User: A strand arginine on the target, a RICIN domain-containing protein from unclassified Streptomyces, lies within reach of both a tyrosine and a glutamate of a nanobody. What holds the rest together? The sequences are these.
Target: MGTKRCLAVPNDSTANGTQLFQWTCSNGTEQLWRLENVAGGNGDRYIVRNSNSQKCLAMPGASVEDGVQAIQWACSGDDEQVWIHDSIGRVRNLHSGKCLVVPSGSTTIGTRVIQWPCTTGDEQKWTW
Starting binder: QVQLVESGGGSAQPGGSLRLSCAVSGSTDNVSAMGWFRQAPGKQRELVARIYKRIGEINYADSVKGRFTISRDNGWNTVYLQSNSLKPEDSAVYYCNVKAYSTSLFRSEDYWGQGTQVTVSS

Structure prediction before any mutation:
Amino acid sequence: MGTKRCLAVPNDSTANGTQLFQWTCSNGTEQLWRLENVAGGNGDRYIVRNSNSQKCLAMPGASVEDGVQAIQWACSGDDEQVWIHDSIGRVRNLHSGKCLVVPSGSTTIGTRVIQWPCTTGDEQKWTW
Amino acid sequence: QVQLVESGGGSAQPGGSLRLSCAVSGSTDNVSAMGWFRQAPGKQRELVARIYKRIGEINYADSVKGRFTISRDNGWNTVYLQSNSLKPEDSAVYYCNVKAYSTSLFRSEDYWGQGTQVTVSS
Repeated sequence: MGTKRCLAVPNDSTANGTQLFQWTCSNGTEQLWRLENVAGGNGDRYIVRNSNSQKCLAMPGASVEDGVQAIQWACSGDDEQVWIHDSIGRVRNLHSGKCLVVPSGSTTIGTRVIQWPCTTGDEQKWTW
Repeated sequence: QVQLVESGGGSAQPGGSLRLSCAVSGSTDNVSAMGWFRQAPGKQRELVARIYKRIGEINYADSVKGRFTISRDNGWNTVYLQSNSLKPEDSAVYYCNVKAYSTSLFRSEDYWGQGTQVTVSS
């Protein structure tokens, strides 16, 4: 995938509930995310841990609604923090069934990263 | 919070079948997955089958694949386990399980029924 924008935690925040944005890729640890395998699937399930805060990619309140912005939260291993990274690069929330996306394929720095019904669009494809 | 009541347990002969049901009451909006676990005397509780509500994925323990089928009604108010080709090794207390997000604890929790005994003659 040719996208050169990164999922980022603003202002090096370590707080639970900090909302996530699309940002210019850097070597900053607030944009470095580790995929850690978890049991229960075909090896495609992960928690996604931020290298700066050590918190996990999550949906606030385990929301299942379209357009809700992703956050970081203390890692629990719960289904709303478990993501499926599929063969075409989508990152799908185990709880909501929705994909992590950049709205309307925006390349604008500071664009909110949200969950949305899964499609095959490039705005839903992520690489590591 | 959700409440769970199992039914359908009992005795069977080897090769027989039982259909377990779990009535789920309360709000299911925060439910992520429903399933069945079992615990035989002297053993740890083990996953038998689980279905994830929104992605639709079903997972079975290897020991029951091809013999047991998990299903549910359209409203997610009842989850079933059709248990075919029963073996004495399937004898256990079977527990209905729901995994759901708790807003008061800010985390997912497992909810359990009281269990229903399944006994397969040796």

Advisor: Counting sequentially along each chain, that arginine is the target's R45. The binder's Y52 and E57, both in CDR2, hydrogen-bond and salt-bridge to it. Nearby, the binder's R54 and I55 cover the target's R92 to S96 stretch. From CDR1, S32 hydrogen-bonds to the target's D79 and H95. From CDR3, K99 pairs with D79, Y101 rests on G61, A62 and E80, and S108 meets D78. Poses and outcomes alike are computed, not measured: a change in binding here means a change in how a structure prediction model rates the interface of each variant. Whether any of these designs really binds is unknown.

User: Start with CDR2 and CDR3. Is predicted binding lower or higher after R54N, N59Y and Y101F together?

Advisor: Lower, by prediction; the starting design stays the best design so far. R54 had lain against the target's V64, H95 and S96 and bonded to the backbone of H95, while Y101 covered the G61 loop and N59 only grazed R45. The model gives no trustworthy pose for the variant, so its new contacts can't be read. R54N removes a long, charged side chain, which may cost contact, but the three swaps can't be separated.

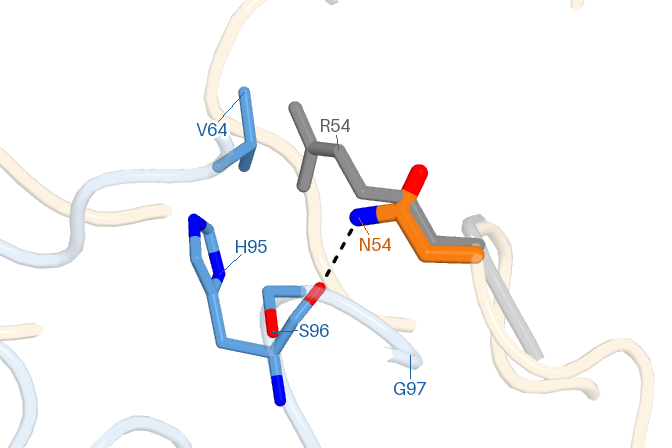
R54N on the binder, old side chain gray and new one orange, with the target's V64, H95, S96 and G97 in blue. Throughout, dashed lines are the polar contacts of just the one model drawn; only those that persist from model to model count as bonds in the text.

User: Does I55Q alone improve the predicted affinity?

Advisor: No, predicted affinity drops, and the swap is not kept. In CDR2, I55 sits against the target's R92 and L94. No reliable pose comes back for Q55. This is a single swap, so the loss belongs to it: probably a polar amide suits this patch less well than a greasy side chain.

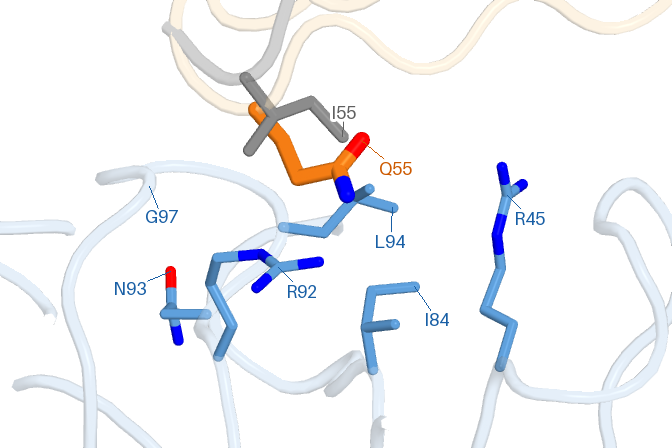
I55Q on the binder, near the target's R45, I84, R92, N93, L94 and G97.

User: If N30Y, Y101M and R107W were made, would predicted binding suffer?

Advisor: Yes, it would be expected to suffer, so none is carried forward. Before the swaps, N30 in CDR1 only brushes the target's H95, and R107 in CDR3 only brushes D78; Y101 has the firmer contact, on G61, A62 and E80. The variant's pose is too uncertain to interpret. R107W does discard a positive charge beside an acidic residue, a plausible cost, though the trial can't isolate it.

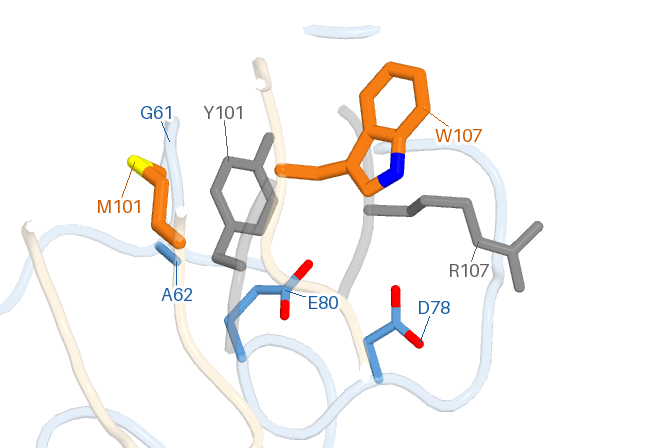
Y101M and R107W laid onto the earlier design's pose, with the target's G61, A62, D78 and E80.

User: Back to that arginine. Is predicted binding lower or higher after Y52I, E57G and R107S?

Advisor: Lower, the model predicts, and the best design so far is unchanged. Y52 and E57 are the two residues that engage the target's R45, and Y52 also touches L94. Isoleucine can't hydrogen-bond through its side chain, and glycine has no charge to offer, so a weaker hold on R45 is a fair inference. With no dependable pose and R107S in the mix, it remains one.

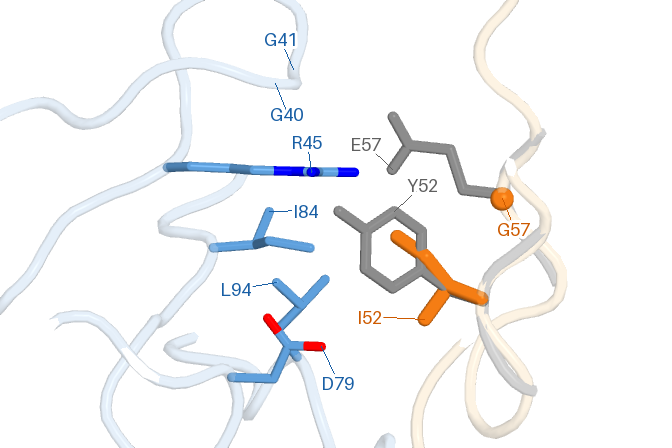
Y52I and E57G laid onto the earlier design's pose, with the target's G40, G41, R45, D79, I84 and L94.

User: Does pairing S32N with S108N improve the predicted affinity?

Advisor: No, predicted affinity drops, and both serines stay. S32 contacts the target's D79 and H95. S108 contacts D78, partly through its own backbone, a bond that doesn't depend on its side chain. Asparagine is polar too, but larger, so crowding is possible at either site. The model can't place the variant confidently, and the trial doesn't say which swap matters.

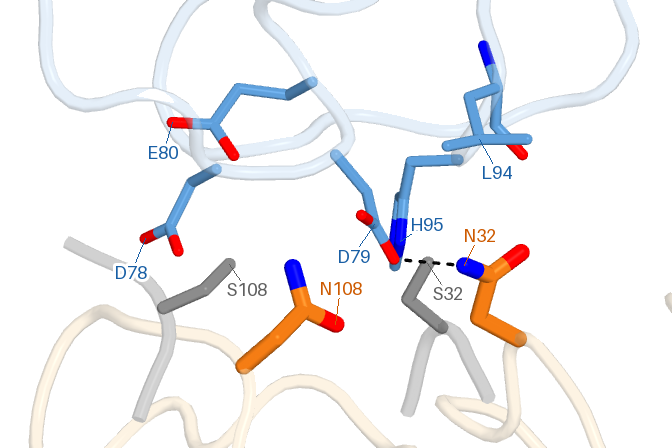
S32N and S108N on the binder, near the target's D78, D79, E80, L94 and H95.

User: If S32N came with R54Y instead, would predicted binding suffer?

Advisor: Yes, a loss is predicted again, and neither swap is adopted. S32 keeps its role at D79 and H95, and R54 its place over V64, H95 and S96. Tyrosine is bulky and lacks arginine's charge, but with the pose unresolved, the contacts don't show whether Y54, N32 or both do the harm.

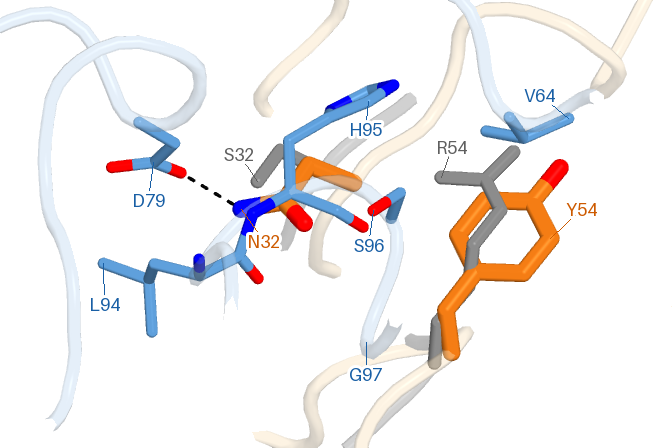
R54Y and S32N on the binder, near the target's V64, D79, L94, H95, S96 and G97.

User: Is predicted binding lower or higher after R54N, I55W and S108I?

Advisor: Higher, by prediction; all three swaps are carried forward. N54 keeps the bond to the backbone of the target's H95 and still touches S96, but leaves V64. W55 spreads over I84, R92 and G97 and bonds to the backbone of L94. I108 keeps its backbone bond to D78 and adds contact with D79. Elsewhere, the binder's R107 now salt-bridges D78, while E57 loses its salt bridge with R45. Tryptophan's large aromatic surface plausibly helps, but the credit is shared.

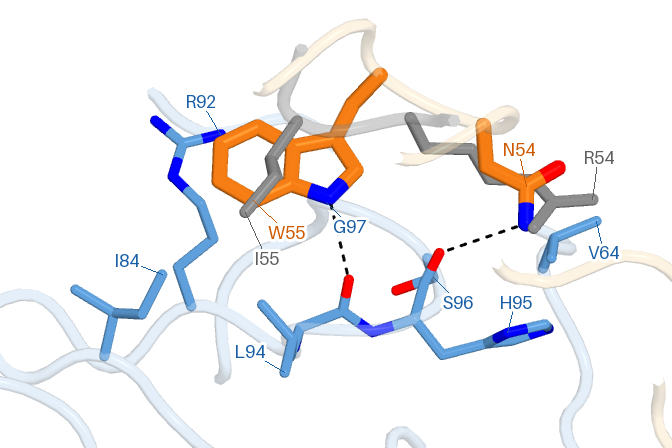
I55W and R54N on the binder, near the target's V64, I84, R92, L94, H95, S96 and G97.

User: Staying in CDR3, do S102N and F106H improve the predicted affinity?

Advisor: Yes, predicted affinity improves, and both swaps join the best design so far. Neither S102 nor F106 had a lasting contact with the target, and N102 still has none. H106, however, now rests against the target's W73. That new contact between aromatic rings is the likeliest source of the gain, though the two swaps weren't tried apart.

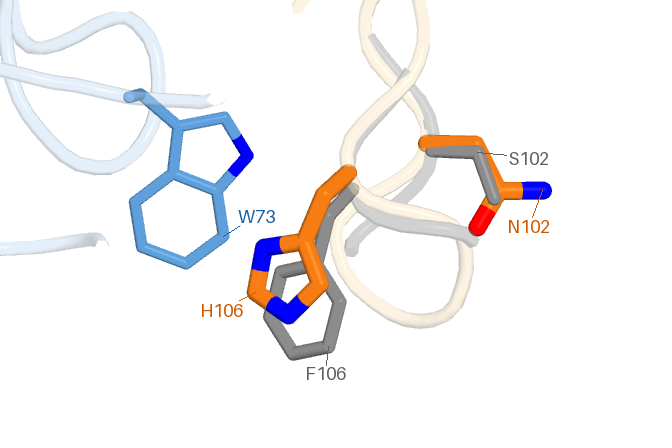
F106H and S102N on the binder, with the target's W73.

User: If K53P were made in CDR2, would predicted binding suffer?

Advisor: No, it would be expected to improve, and P53 is carried forward. Neither K53 nor P53 touches the target steadily. The changes are in neighbors: the binder's N30 now bonds to H95 and to the backbone of G61, and S32 settles against D79, while W55 gives up its contact with L94. The swap stands alone, so the gain is its own, but the contacts don't show how proline brings it about.

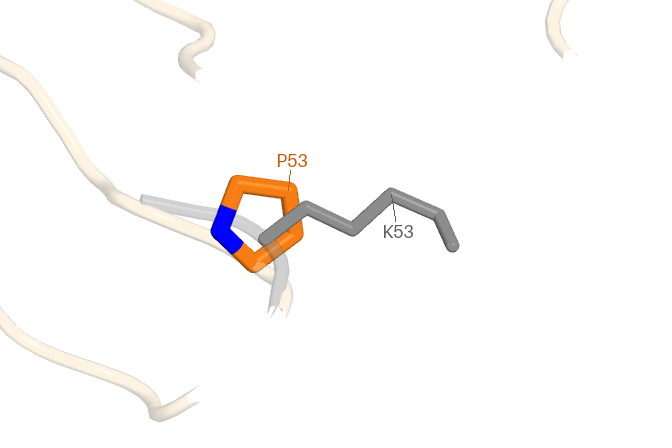
K53P on the binder, with no target residue close enough to be drawn.

User: Is predicted binding lower or higher after S104L?

Advisor: Neither; it is predicted to be essentially the same, and S104 stays. This CDR3 position has no steady contact with the target before or after, so the larger, greasier leucine seems to have nothing to press on.

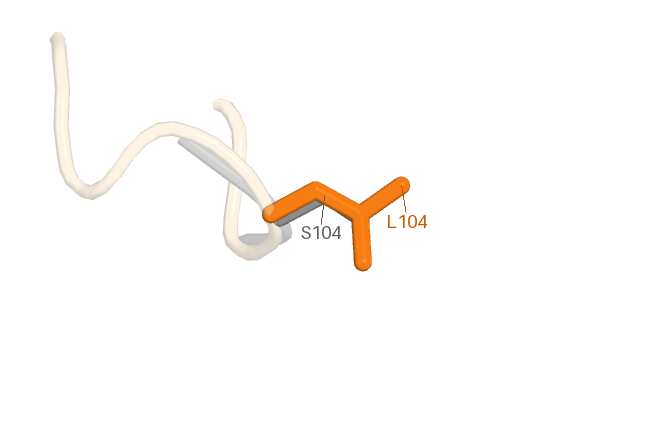
S104L on the binder, with no target residue close enough to be drawn.

User: Does adding D29S to S104L improve the predicted affinity?

Advisor: No, predicted affinity is steady, and the pair is not kept. D29 lies in CDR1, but like S104 it has no firm contact with the target, and neither replacement finds one. Losing the negative charge at 29 appears to matter little here.

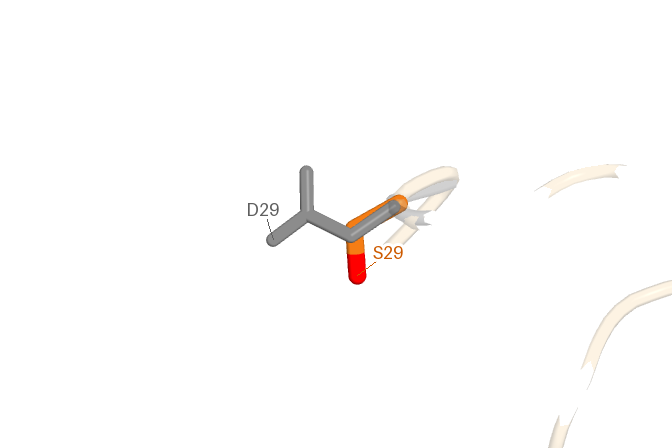
D29S on the binder, with no target residue close enough to be drawn.

User: S32 again: would predicted binding suffer from S32T alone?

Advisor: Yes, and heavily, according to the model; S32 stays. Serine bonds to the target's D79 and H95 and sits close against both. Threonine keeps the hydroxyl but adds a methyl group, so the likely problem is bulk in a tight spot. No pose is reliable enough to confirm that.

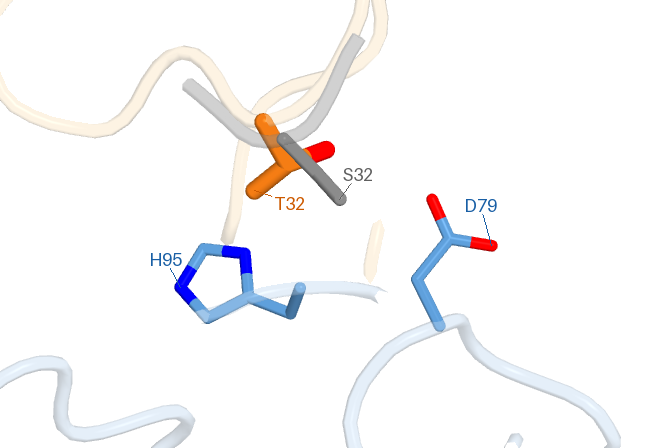
S32T on the binder, near the target's D79 and H95.

User: Is predicted binding lower or higher after E109Q?

Advisor: Neither; the prediction barely moves, and E109 stays. It sits late in CDR3 without a steady target contact, and Q109 has none either. Removing a charge that meets no partner would be expected to change little.

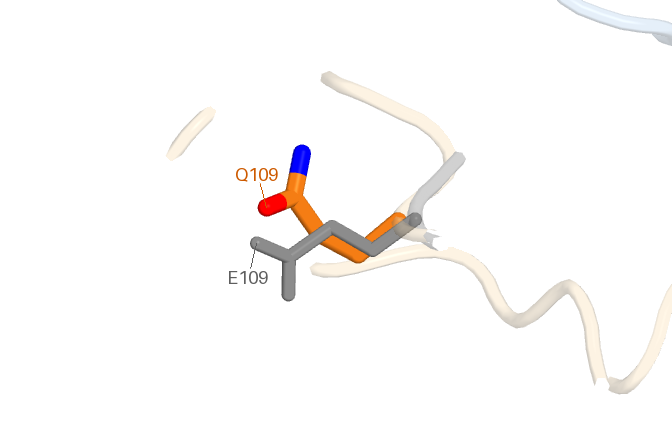
E109Q on the binder, with no target residue close enough to be drawn.

User: Do N30Y, V31P and Y52Q together improve the predicted affinity?

Advisor: No, predicted affinity drops by a large margin, and all three are left out. In the best design so far, N30 bonds to H95 and to the backbone of G61 and A62, and Y52 holds R45 and touches L94; V31 only skims H95. Y30 lacks asparagine's amide, and Q52 lacks an aromatic ring, so either could cost contact. The unresolved pose leaves the blame shared.

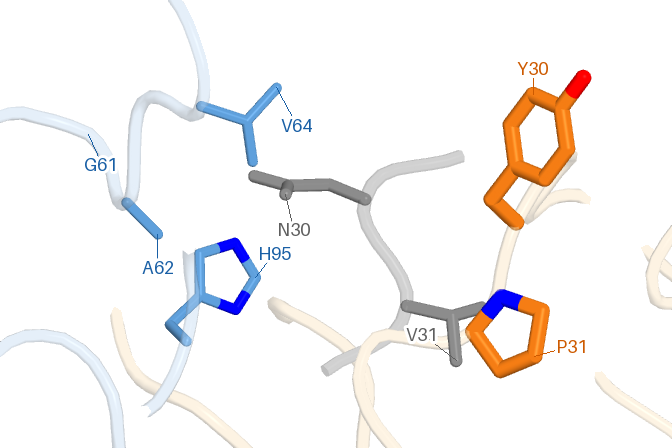
N30Y and V31P laid onto the earlier design's pose, with the target's G61, A62, V64 and H95.

User: If V31Y and I108F were made, would predicted binding suffer?

Advisor: Yes, it would be expected to suffer, so V31 and I108 remain. F108 keeps the backbone bond to D78 and reaches A62, E80 and H95, but leaves D79. Y31 still only skims H95, and N30 loses its bond to the backbone of G61. The broader reach of F108 doesn't explain a worse result; crowding by the larger rings is one possibility.

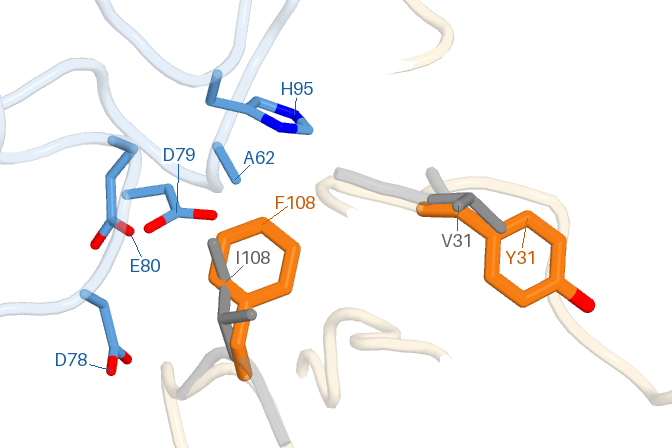
I108F and V31Y on the binder, near the target's A62, D78, D79, E80 and H95.

User: Is predicted binding lower or higher after T103R with E109Q?

Advisor: Neither; it is predicted to stay essentially level, and neither swap is kept. Both positions lack steady target contact before and after. Even arginine's length and charge find no partner from position 103.

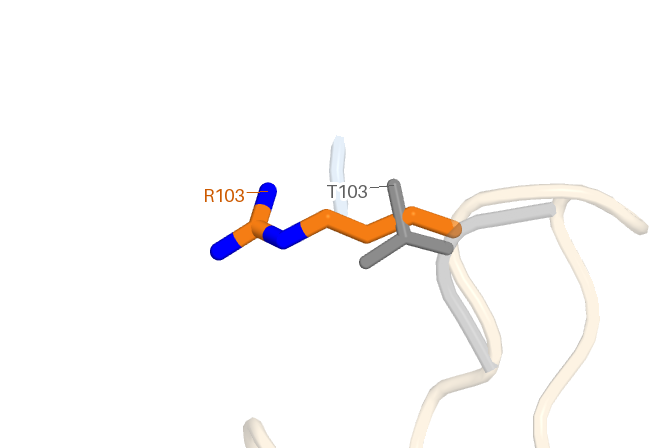
T103R on the binder, with no target residue close enough to be drawn.

User: Which design finishes best?

Advisor: The one reached with K53P, which also carries R54N, I55W, S108I, S102N and F106H. It is predicted to be far better than the start, with moderate confidence in its interface.
Final binder: QVQLVESGGGSAQPGGSLRLSCAVSGSTDNVSAMGWFRQAPGKQRELVARIYPNWGEINYADSVKGRFTISRDNGWNTVYLQSNSLKPEDSAVYYCNVKAYNTSLHRIEDYWGQGTQVTVSS

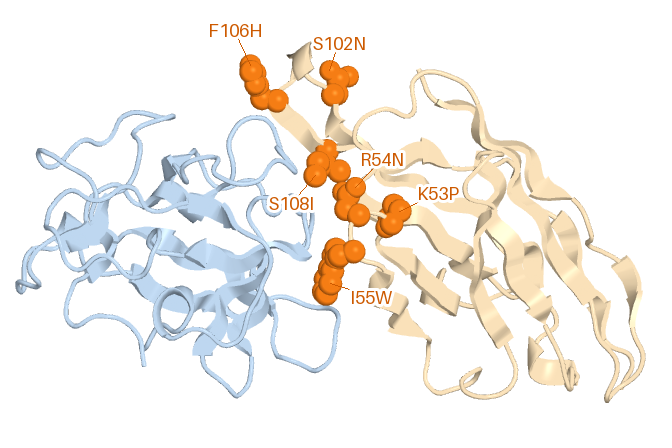
The whole final complex, target pale blue and binder pale orange, with the side chains that differ from the start as orange spheres.

User: So what does this target want from a binder?

Advisor: The predictions favor a small serine at 32, beside D79 and H95: threonine alone is costly, and asparagine appears only in losing pairs. At 55 they favor a broad, nonpolar surface over I84 and R92; glutamine alone loses, while tryptophan does well in company. Asparagine at 54 can serve H95 and S96, but its results depend on its companions.

Keep Y52 on R45, and N30 near G61, A62 and H95; their replacements fail only in groups, so that advice is softer. E57 matters less than it first seems, since its salt bridge is lost in a better design. Facing the acidic D78 and D79, positive charge at K99 and R107 makes sense, with isoleucine at 108 favored over a bulkier phenylalanine, though that too was tried in company. Y101 is best left on G61 and A62, and histidine at 106 can meet W73.

Proline at 53 helps without touching the target. Avoid bulk at 32 and polarity in place of the greasy side chain at 55, and expect little from 29, 103, 104 or 109, where the swaps tried find no partner.